# Designing a minibinder for dCTP deaminase

Target, dCTP deaminase: MKIPDHLIKDYIKLGRIKISPKFDEKDLRPVGLRVHLGDEILFYEPNQVIDLSSNKFPKYTKVNISKKSFELKPGQFILGHTKERITTDKNILCELDGRSSIARLGLSVHVSAKILDGTFEGNHSGVLEIYNHSNVTYLLKAGIPIGCVTFELLLDKVSGKSKINYKIINKLVSAEGYK

Starting binder: DDEYFRRAANEYFLDDMVIAIPLARQAGGDRRRFRREAEAYFRRQGRSISRRLLDAIFREFRRNPDMTARDLFRFLRRDGLADELEASARRRRR

Co-folded model of the target and the binder:
């Protein structure tokens, strides 16, 4: 069951949903919470051939954007992260979604990977898989509103642990950290 | 509303109120269906809930089908049932 705005606030006050830094009330949506672009991005180096059945992963460049913008060109794919670090109880599922205003610019913010089960392990920055489907170059700055998270009350606690391959405590990691 | 948050600091207290409302609505006036579904919810988590408390919740939902979880809490407090829900909200020791 999706958790609406007034209950999201109650769960935050109870410490069953933890958001750091503290959210701004203007970012609370009827069914979710607006999230903002963090200060790290990562993109894979071009001209690589990687066998997905191997143990090899593509080389990448990581860039800090806390004091400069990043030019996201048409057809470019990058990894980013949410500014917000999220912790949820094991019966509260956090999911990443886009924003309609961002989507109308031709920007996706996840590639079929909306579940943020790293929040069960705590202090999790959501990984953003950002692709520019448009013919426009956009300037990305740290702190812009980039997406939305939703919360669902599960029927029971999850029984397994999340594999924390994307744990971003001050660092963005590539797909290599997934293993 | 310090009493609300003090009791809701129990792991299940808020969840139980949040779940009870849609279960009551989904039952469509069928008290046996509501009891069965609510008891299954508690049992899945190794907990139990009294039938008296479920019947009280269902009657209040029937009187106020637009009630929120906070409205349900105000009812339970007024009728002296908040302690009973809080006791049911605790996970049984194994």

All structures and binding outcomes here come from computation, not from measurement.

## Trial 1: A8L/Y41F/R44Y

What happens when binder Ala8 becomes leucine, Tyr41 phenylalanine and Arg44 tyrosine?

Result: Predicted affinity is lower than for the starting design, which remains the template. There, Ala8 rests against target Leu14, while Tyr41 and Arg44 graze target Leu155, with Arg44 also brushing Asp156. The variant cannot be placed reliably. Leucine may crowd position 8, but any of the mutations could be responsible.

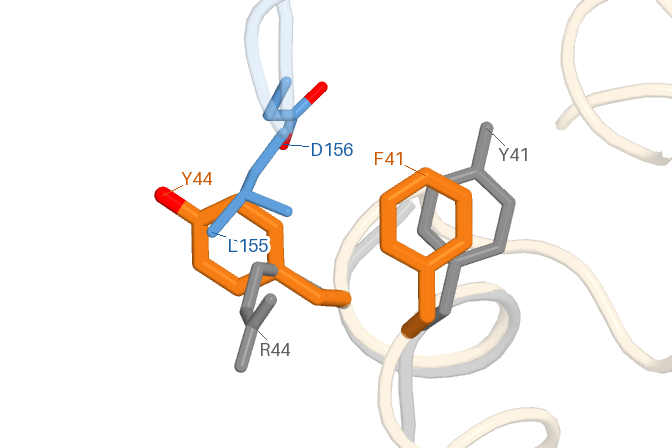
R44Y and Y41F overlaid on the template's pose near target Leu155 and Asp156, with old side chains gray, new ones orange and target residues blue. Each close-up shows one of several predicted models, with close polar atoms joined by dashes; the discussion ignores those that don't recur across predictions.

## Trial 2: R44Q/R70S/R91T

How does the binder fare with three arginines replaced by neutral polar residues?

Result: It underperforms the template in silico, and its binding mode is uncertain. Binder Arg44 makes only glancing contact, and Arg91 sits near the like-charged target Lys157. Arg70, however, forms a salt bridge with target Asp10. Serine cannot supply that charge, a plausible cost, though not one tested alone.

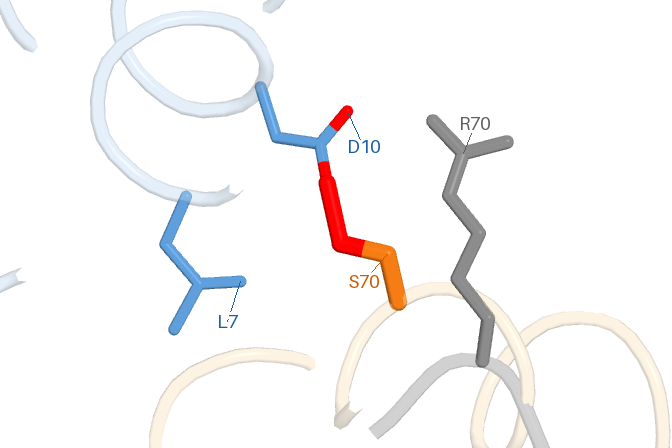
R70S beside target Leu7 and Asp10.

## Trial 3: Y4K/R44I/Q45N

What do lysine at binder position 4, isoleucine at 44 and asparagine at 45 do together?

Result: The variant is expected to be a weaker binder, with no dependable placement. The template's Tyr4 lies against target Asp10 and hydrogen-bonds to it, and its Gln45 hydrogen-bonds to the backbone of target Leu155. Lysine lacks the ring and asparagine has less reach, so either might matter more than the peripheral Arg44.

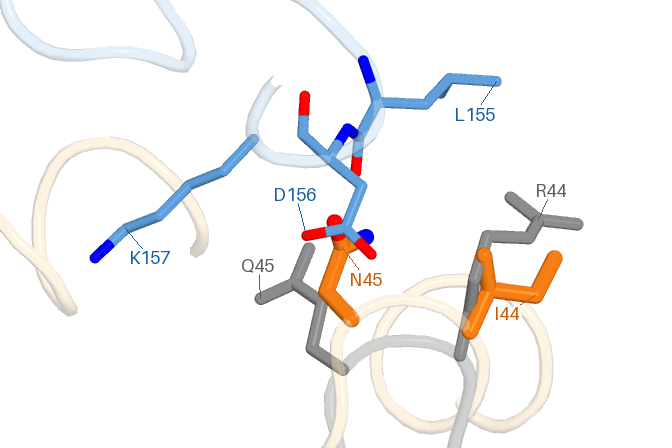
Q45N and R44I overlaid on the template's pose near target Leu155, Asp156 and Lys157.

## Trial 4: V18A/I19K

What if Val18 and Ile19, in the binder's second helix, become alanine and lysine?

Result: The pair is computed to be unfavorable, and the model finds no clear pose. Val18 normally nestles against target Leu7 and Leu153, and Ile19 against Met1 and Leu153. Shrinking one and charging the other probably spoils the fit to this hydrophobic patch.

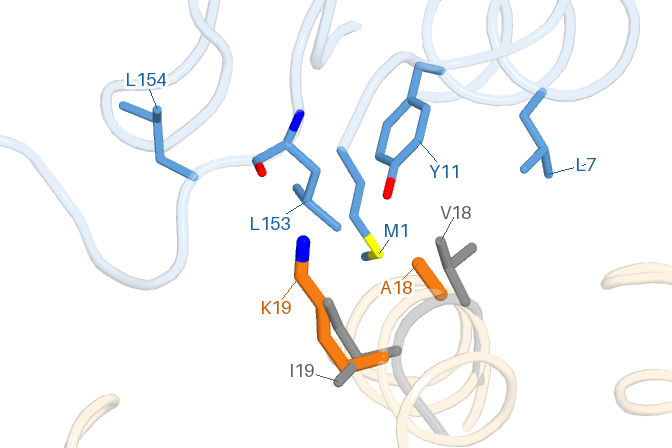
I19K and V18A overlaid on the template's pose near target Met1, Leu7 and Leu153.

## Trial 5: D15M

How does methionine compare with aspartate at binder position 15?

Result: D15M is expected to hurt binding. Asp15 hydrogen-bonds to target Tyr11 and Asn91, forms a salt bridge with Arg16 and touches Leu153. Methionine has no carboxylate to satisfy those polar partners, which may be why no convincing complex emerges.

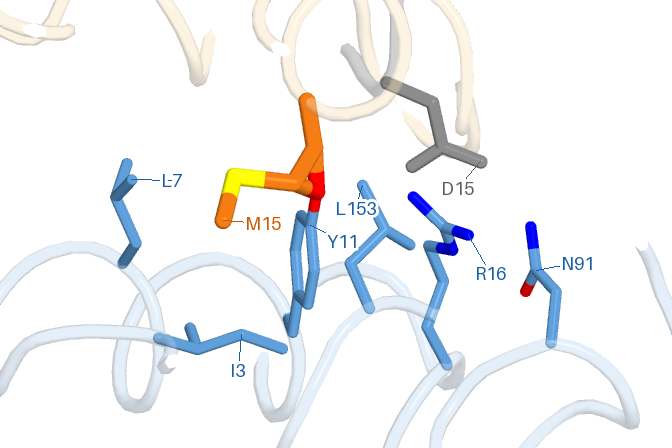
D15M among target Tyr11, Arg16, Asn91 and Leu153.

## Trial 6: I19L/R70E

What follows from swapping binder Ile19 for its isomer and reversing the charge at 70?

Result: Predicted affinity is lower, and the pose is unresolved. Leucine preserves the hydrophobic character that faces target Met1 and Leu153. Glutamate puts a negative charge where Arg70 pairs with target Asp10, making it the likelier culprit, although the two effects are not separated.

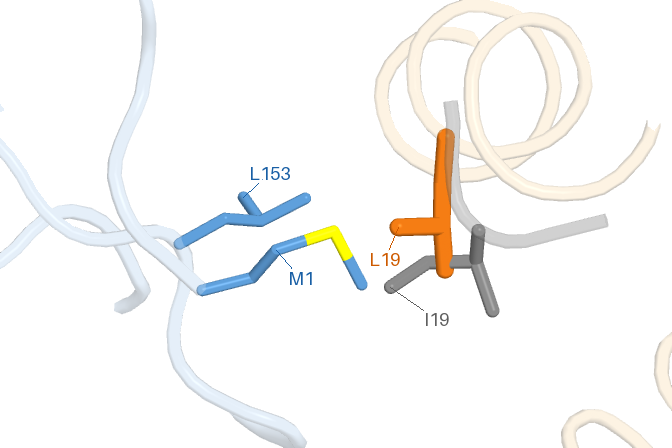
I19L beside target Met1 and Leu153.

## Trial 7: D15T

What is the effect of threonine, a small polar residue, at binder position 15?

Result: D15T underperforms in silico and yields no trustworthy pose. A hydroxyl can hydrogen-bond, but it cannot replace the salt bridge to target Arg16 and may not reach both Tyr11 and Asn91. Together with D15M, this suggests that the site needs aspartate's charge and geometry.

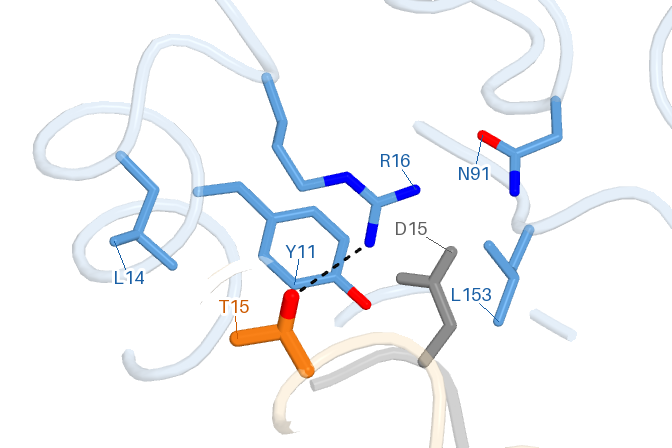
D15T among target Tyr11, Arg16, Asn91 and Leu153.

## Trial 8: Y4F/F5A/A8R

How do phenylalanine at 4, alanine at 5 and arginine at 8 affect the binder's first helix?

Result: They are computed to be unfavorable, leaving the binder's placement in doubt. Y4F removes the hydroxyl available to target Asp10, and F5A removes a ring that covers target Asp10, Lys13 and Leu14. A8R brings bulk and charge next to that leucine. Each could contribute.

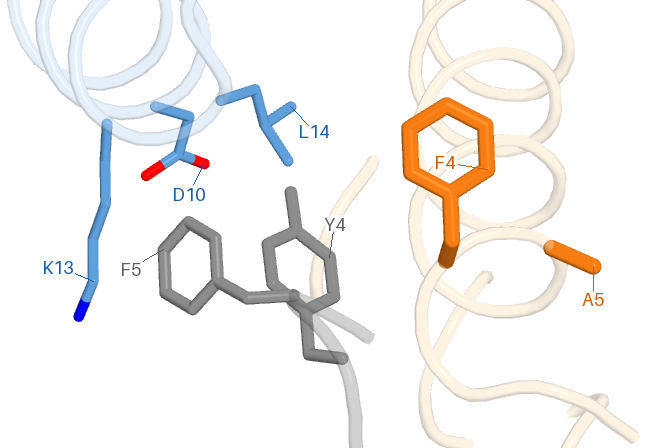
F5A and Y4F overlaid on the template's pose near target Asp10, Lys13 and Leu14.

## Trial 9: L14Y

What happens when the binder's Leu14 becomes tyrosine?

Result: The variant is expected to be a weaker binder. The template's leucine sits against target Tyr11, whereas the variant has no well-defined pose. A longer, rigid ring with a polar tip may fit this space poorly.

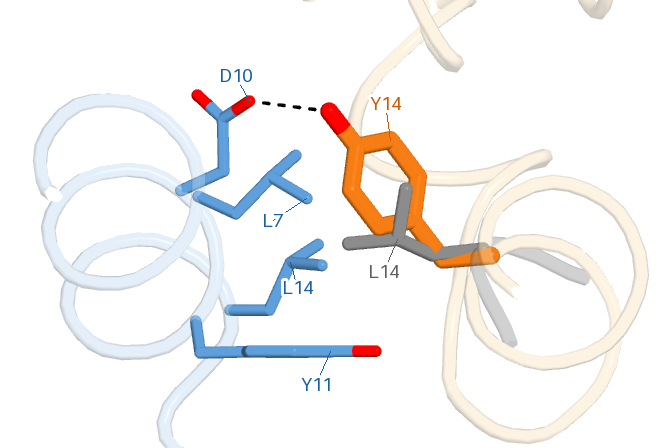
Binder L14Y near target Leu7, Asp10, Tyr11 and Leu14.

## Trial 10: E11P/V18Q/R44Q

What comes of proline at binder position 11 with glutamines at 18 and 44?

Result: Predicted affinity is lower, with no reliable complex to inspect. Binder Glu11 makes a backbone hydrogen bond to target Arg16 and a salt bridge to Lys157, while Arg44 is marginal. Proline gives up the charge, and Gln18 presents a polar amide to target Leu7 and Leu153. This trial cannot apportion the loss.

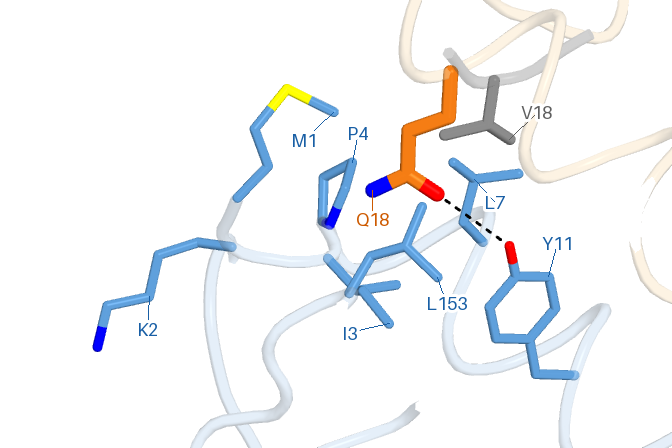
V18Q near target Leu7, Tyr11 and Leu153.

## Trial 11: F5R

How does arginine perform in place of binder Phe5?

Result: F5R is expected to hurt, and the model cannot settle on a pose. Arginine could in principle pair with target Asp10, but Phe5 also lies against Lys13 and Leu14. A neutral ring seems better suited to their hydrocarbon surfaces, and a positive charge may repel the lysine.

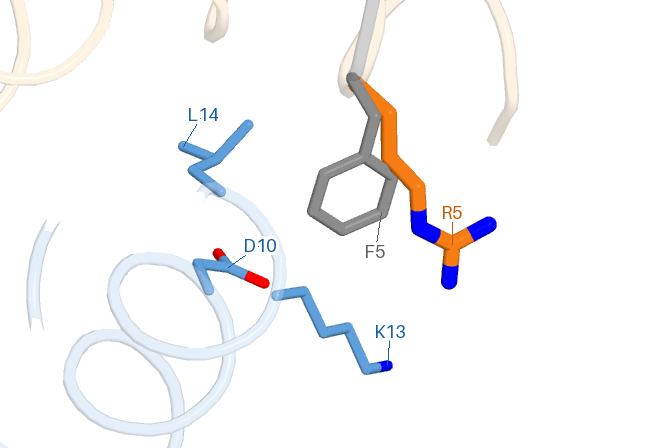
F5R against target Asp10, Lys13 and Leu14.

## Trial 12: A69V

What does valine do in place of Ala69, in the binder's fifth helix?

Result: A69V outperforms the template in silico by a wide margin and becomes the new template. Alanine makes no lasting contact with the target, but valine reaches target Leu7. Its extra methyl groups probably fill a gap beside that hydrophobic side chain. As the only mutation, it earns the credit.

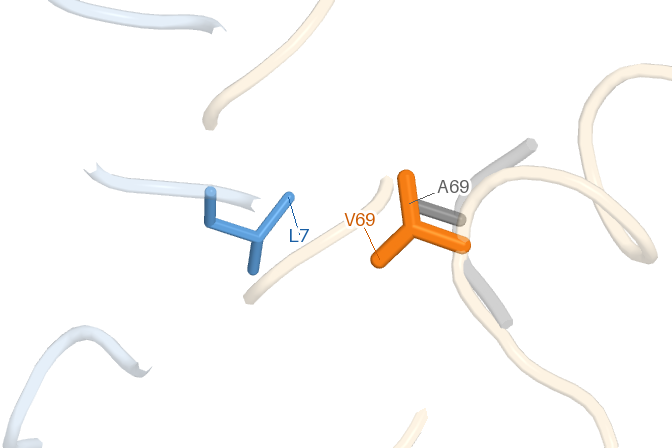
A69V beside target Leu7.

## Trial 13: E11K/R44L/Q45I

What if binder Glu11 becomes lysine, Arg44 leucine and Gln45 isoleucine?

Result: Predicted affinity is much lower, so the A69V template stays. Lys11 leans on target Arg16, a like charge, without Glu11's backbone hydrogen bond or its salt bridge to Lys157. Ile45 touches target Leu155 but loses the hydrogen bond to its backbone, and Leu44 loses a faint contact with Asp156. Binder Arg91 is no longer near target Lys157, but any relief is apparently outweighed.

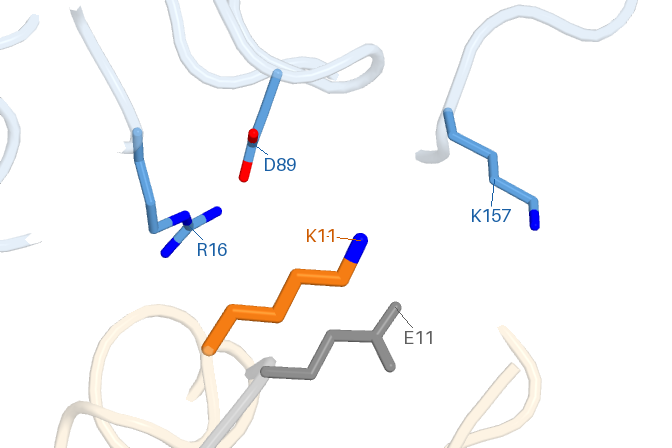
E11K near target Arg16, Asp89 and Lys157.

## Trial 14: E11P/F42Y

How does proline at binder position 11 fare alongside tyrosine at 42?

Result: The pair is computed to be favorable, and both mutations enter the template. Pro11 keeps the backbone hydrogen bond to target Arg16 and also nestles against that residue, so the lost salt bridge to Lys157 appears dispensable. Neither residue at 42 holds a contact with the target. Proline is the more plausible contributor, and its partners or the earlier template may explain trial 10.

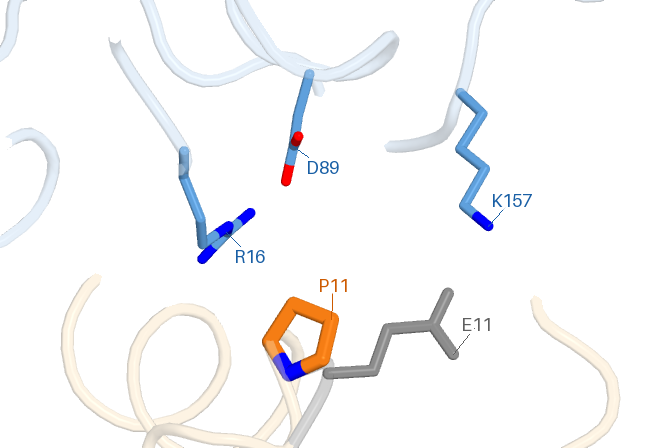
E11P near target Arg16, Asp89 and Lys157.

## Trial 15: V18I/S88A

What happens with isoleucine at binder position 18 and alanine at 88?

Result: This variant is expected to be a weaker binder and is set aside. Ile18 retains valine's contacts with target Leu7 and Leu153 and adds Tyr11, while position 88 stays off the interface. The contacts do not explain the decline.

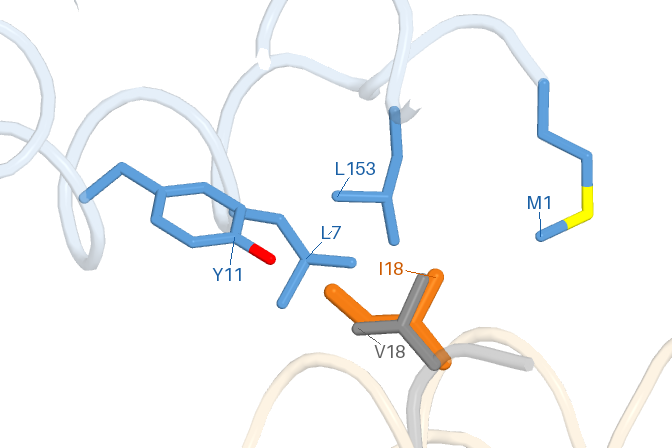
V18I among target Met1, Leu7, Tyr11 and Leu153.

## Trial 16: A8D/V69T

What is the effect of aspartate at binder position 8 and threonine at 69?

Result: The pair is computed to be strongly unfavorable, and no credible pose remains. Ala8 and Val69 face target Leu14 and Leu7, respectively. Aspartate brings a charge, and threonine trades a methyl for a hydroxyl. Both probably suit leucine poorly, though their shares are unknown.

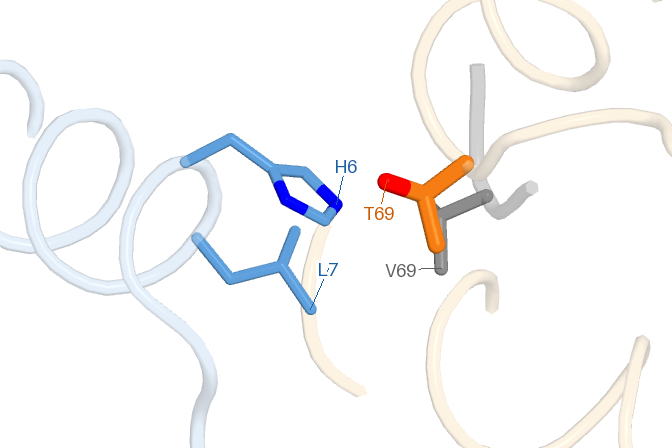
V69T near target His6 and Leu7.

## Trial 17: Y12G/Y42F

What if binder Tyr12 becomes glycine and position 42 returns to phenylalanine?

Result: Predicted affinity is essentially unchanged, and the template is retained. Neither position engages the target consistently, before or after. This supports Pro11 as the source of the gain in trial 14, although Y12G could mask an effect at 42.

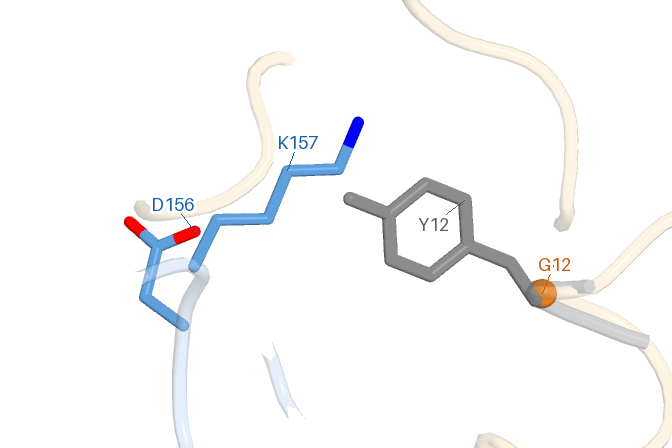
Y12G near target Asp156 and Lys157.

## Trial 18: Y12N/I19F/T68R

What do asparagine at binder position 12, phenylalanine at 19 and arginine at 68 do together?

Result: They are expected to help, and all are kept. Phe19 preserves isoleucine's contacts with target Met1 and Leu153 and extends to Leu155. Arg68, in a loop, reaches target His6, which threonine does not, while Asn12 makes no persistent contact. The broader coverage may offset the loss of binder Gln45's hydrogen bond to the Leu155 backbone, but no mutation is isolated.

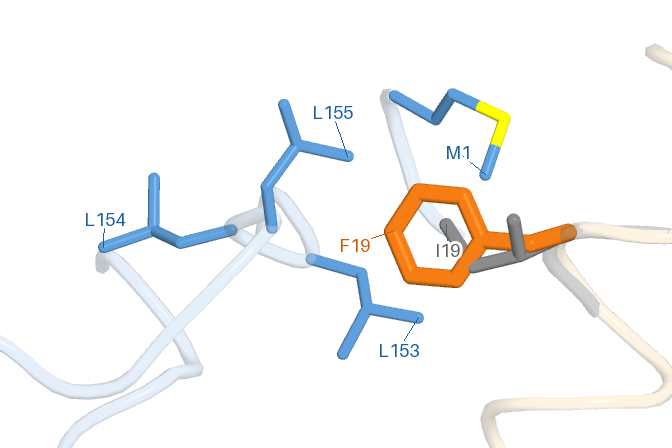
I19F against target Met1, Leu153, Leu154 and Leu155.

## The final design

The best design carries E11P/Y12N/I19F/F42Y/T68R/A69V. Its interface is modelled with confidence, and its predicted affinity is far higher than at the start.

Final sequence: DDEYFRRAANPNFLDDMVFAIPLARQAGGDRRRFRREAEAYYRRQGRSISRRLLDAIFREFRRNPDMRVRDLFRFLRRDGLADELEASARRRRR

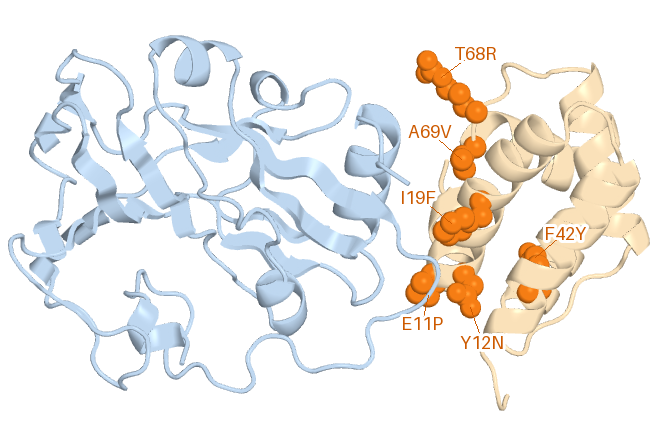
The final complex, with the target pale blue, the binder pale orange and side chains that differ from the start as orange spheres.

## What does this target want from a binder?

The predictions favor well-fitted hydrophobic side chains around a polar anchor. That anchor is binder Asp15, whose carboxylate engages target Tyr11, Arg16 and Asn91. The clearest single gain is binder Val69 against target Leu7. Binder Phe5 and the small Ala8 cover target Leu14, binder Leu14 meets target Tyr11, and binder Val18, Phe19 and Pro22 cover the patch formed by target Met1, Leu153 and Leu155.

Target Asp10 appears to suit a hydrogen-bonding ring at binder position 4 and a positive charge at 70. Binder Pro11 against target Arg16 and binder Arg68 against target His6 belong to favorable combinations, though neither is tested alone.

The predictions argue against methionine or threonine at binder position 15, arginine at 5 and tyrosine at 14. Less directly, they discourage polar or charged residues at 8, 18, 19 and 69, lysine at 11, and removal of the positive charge at 70. An added contact does not by itself guarantee higher predicted affinity.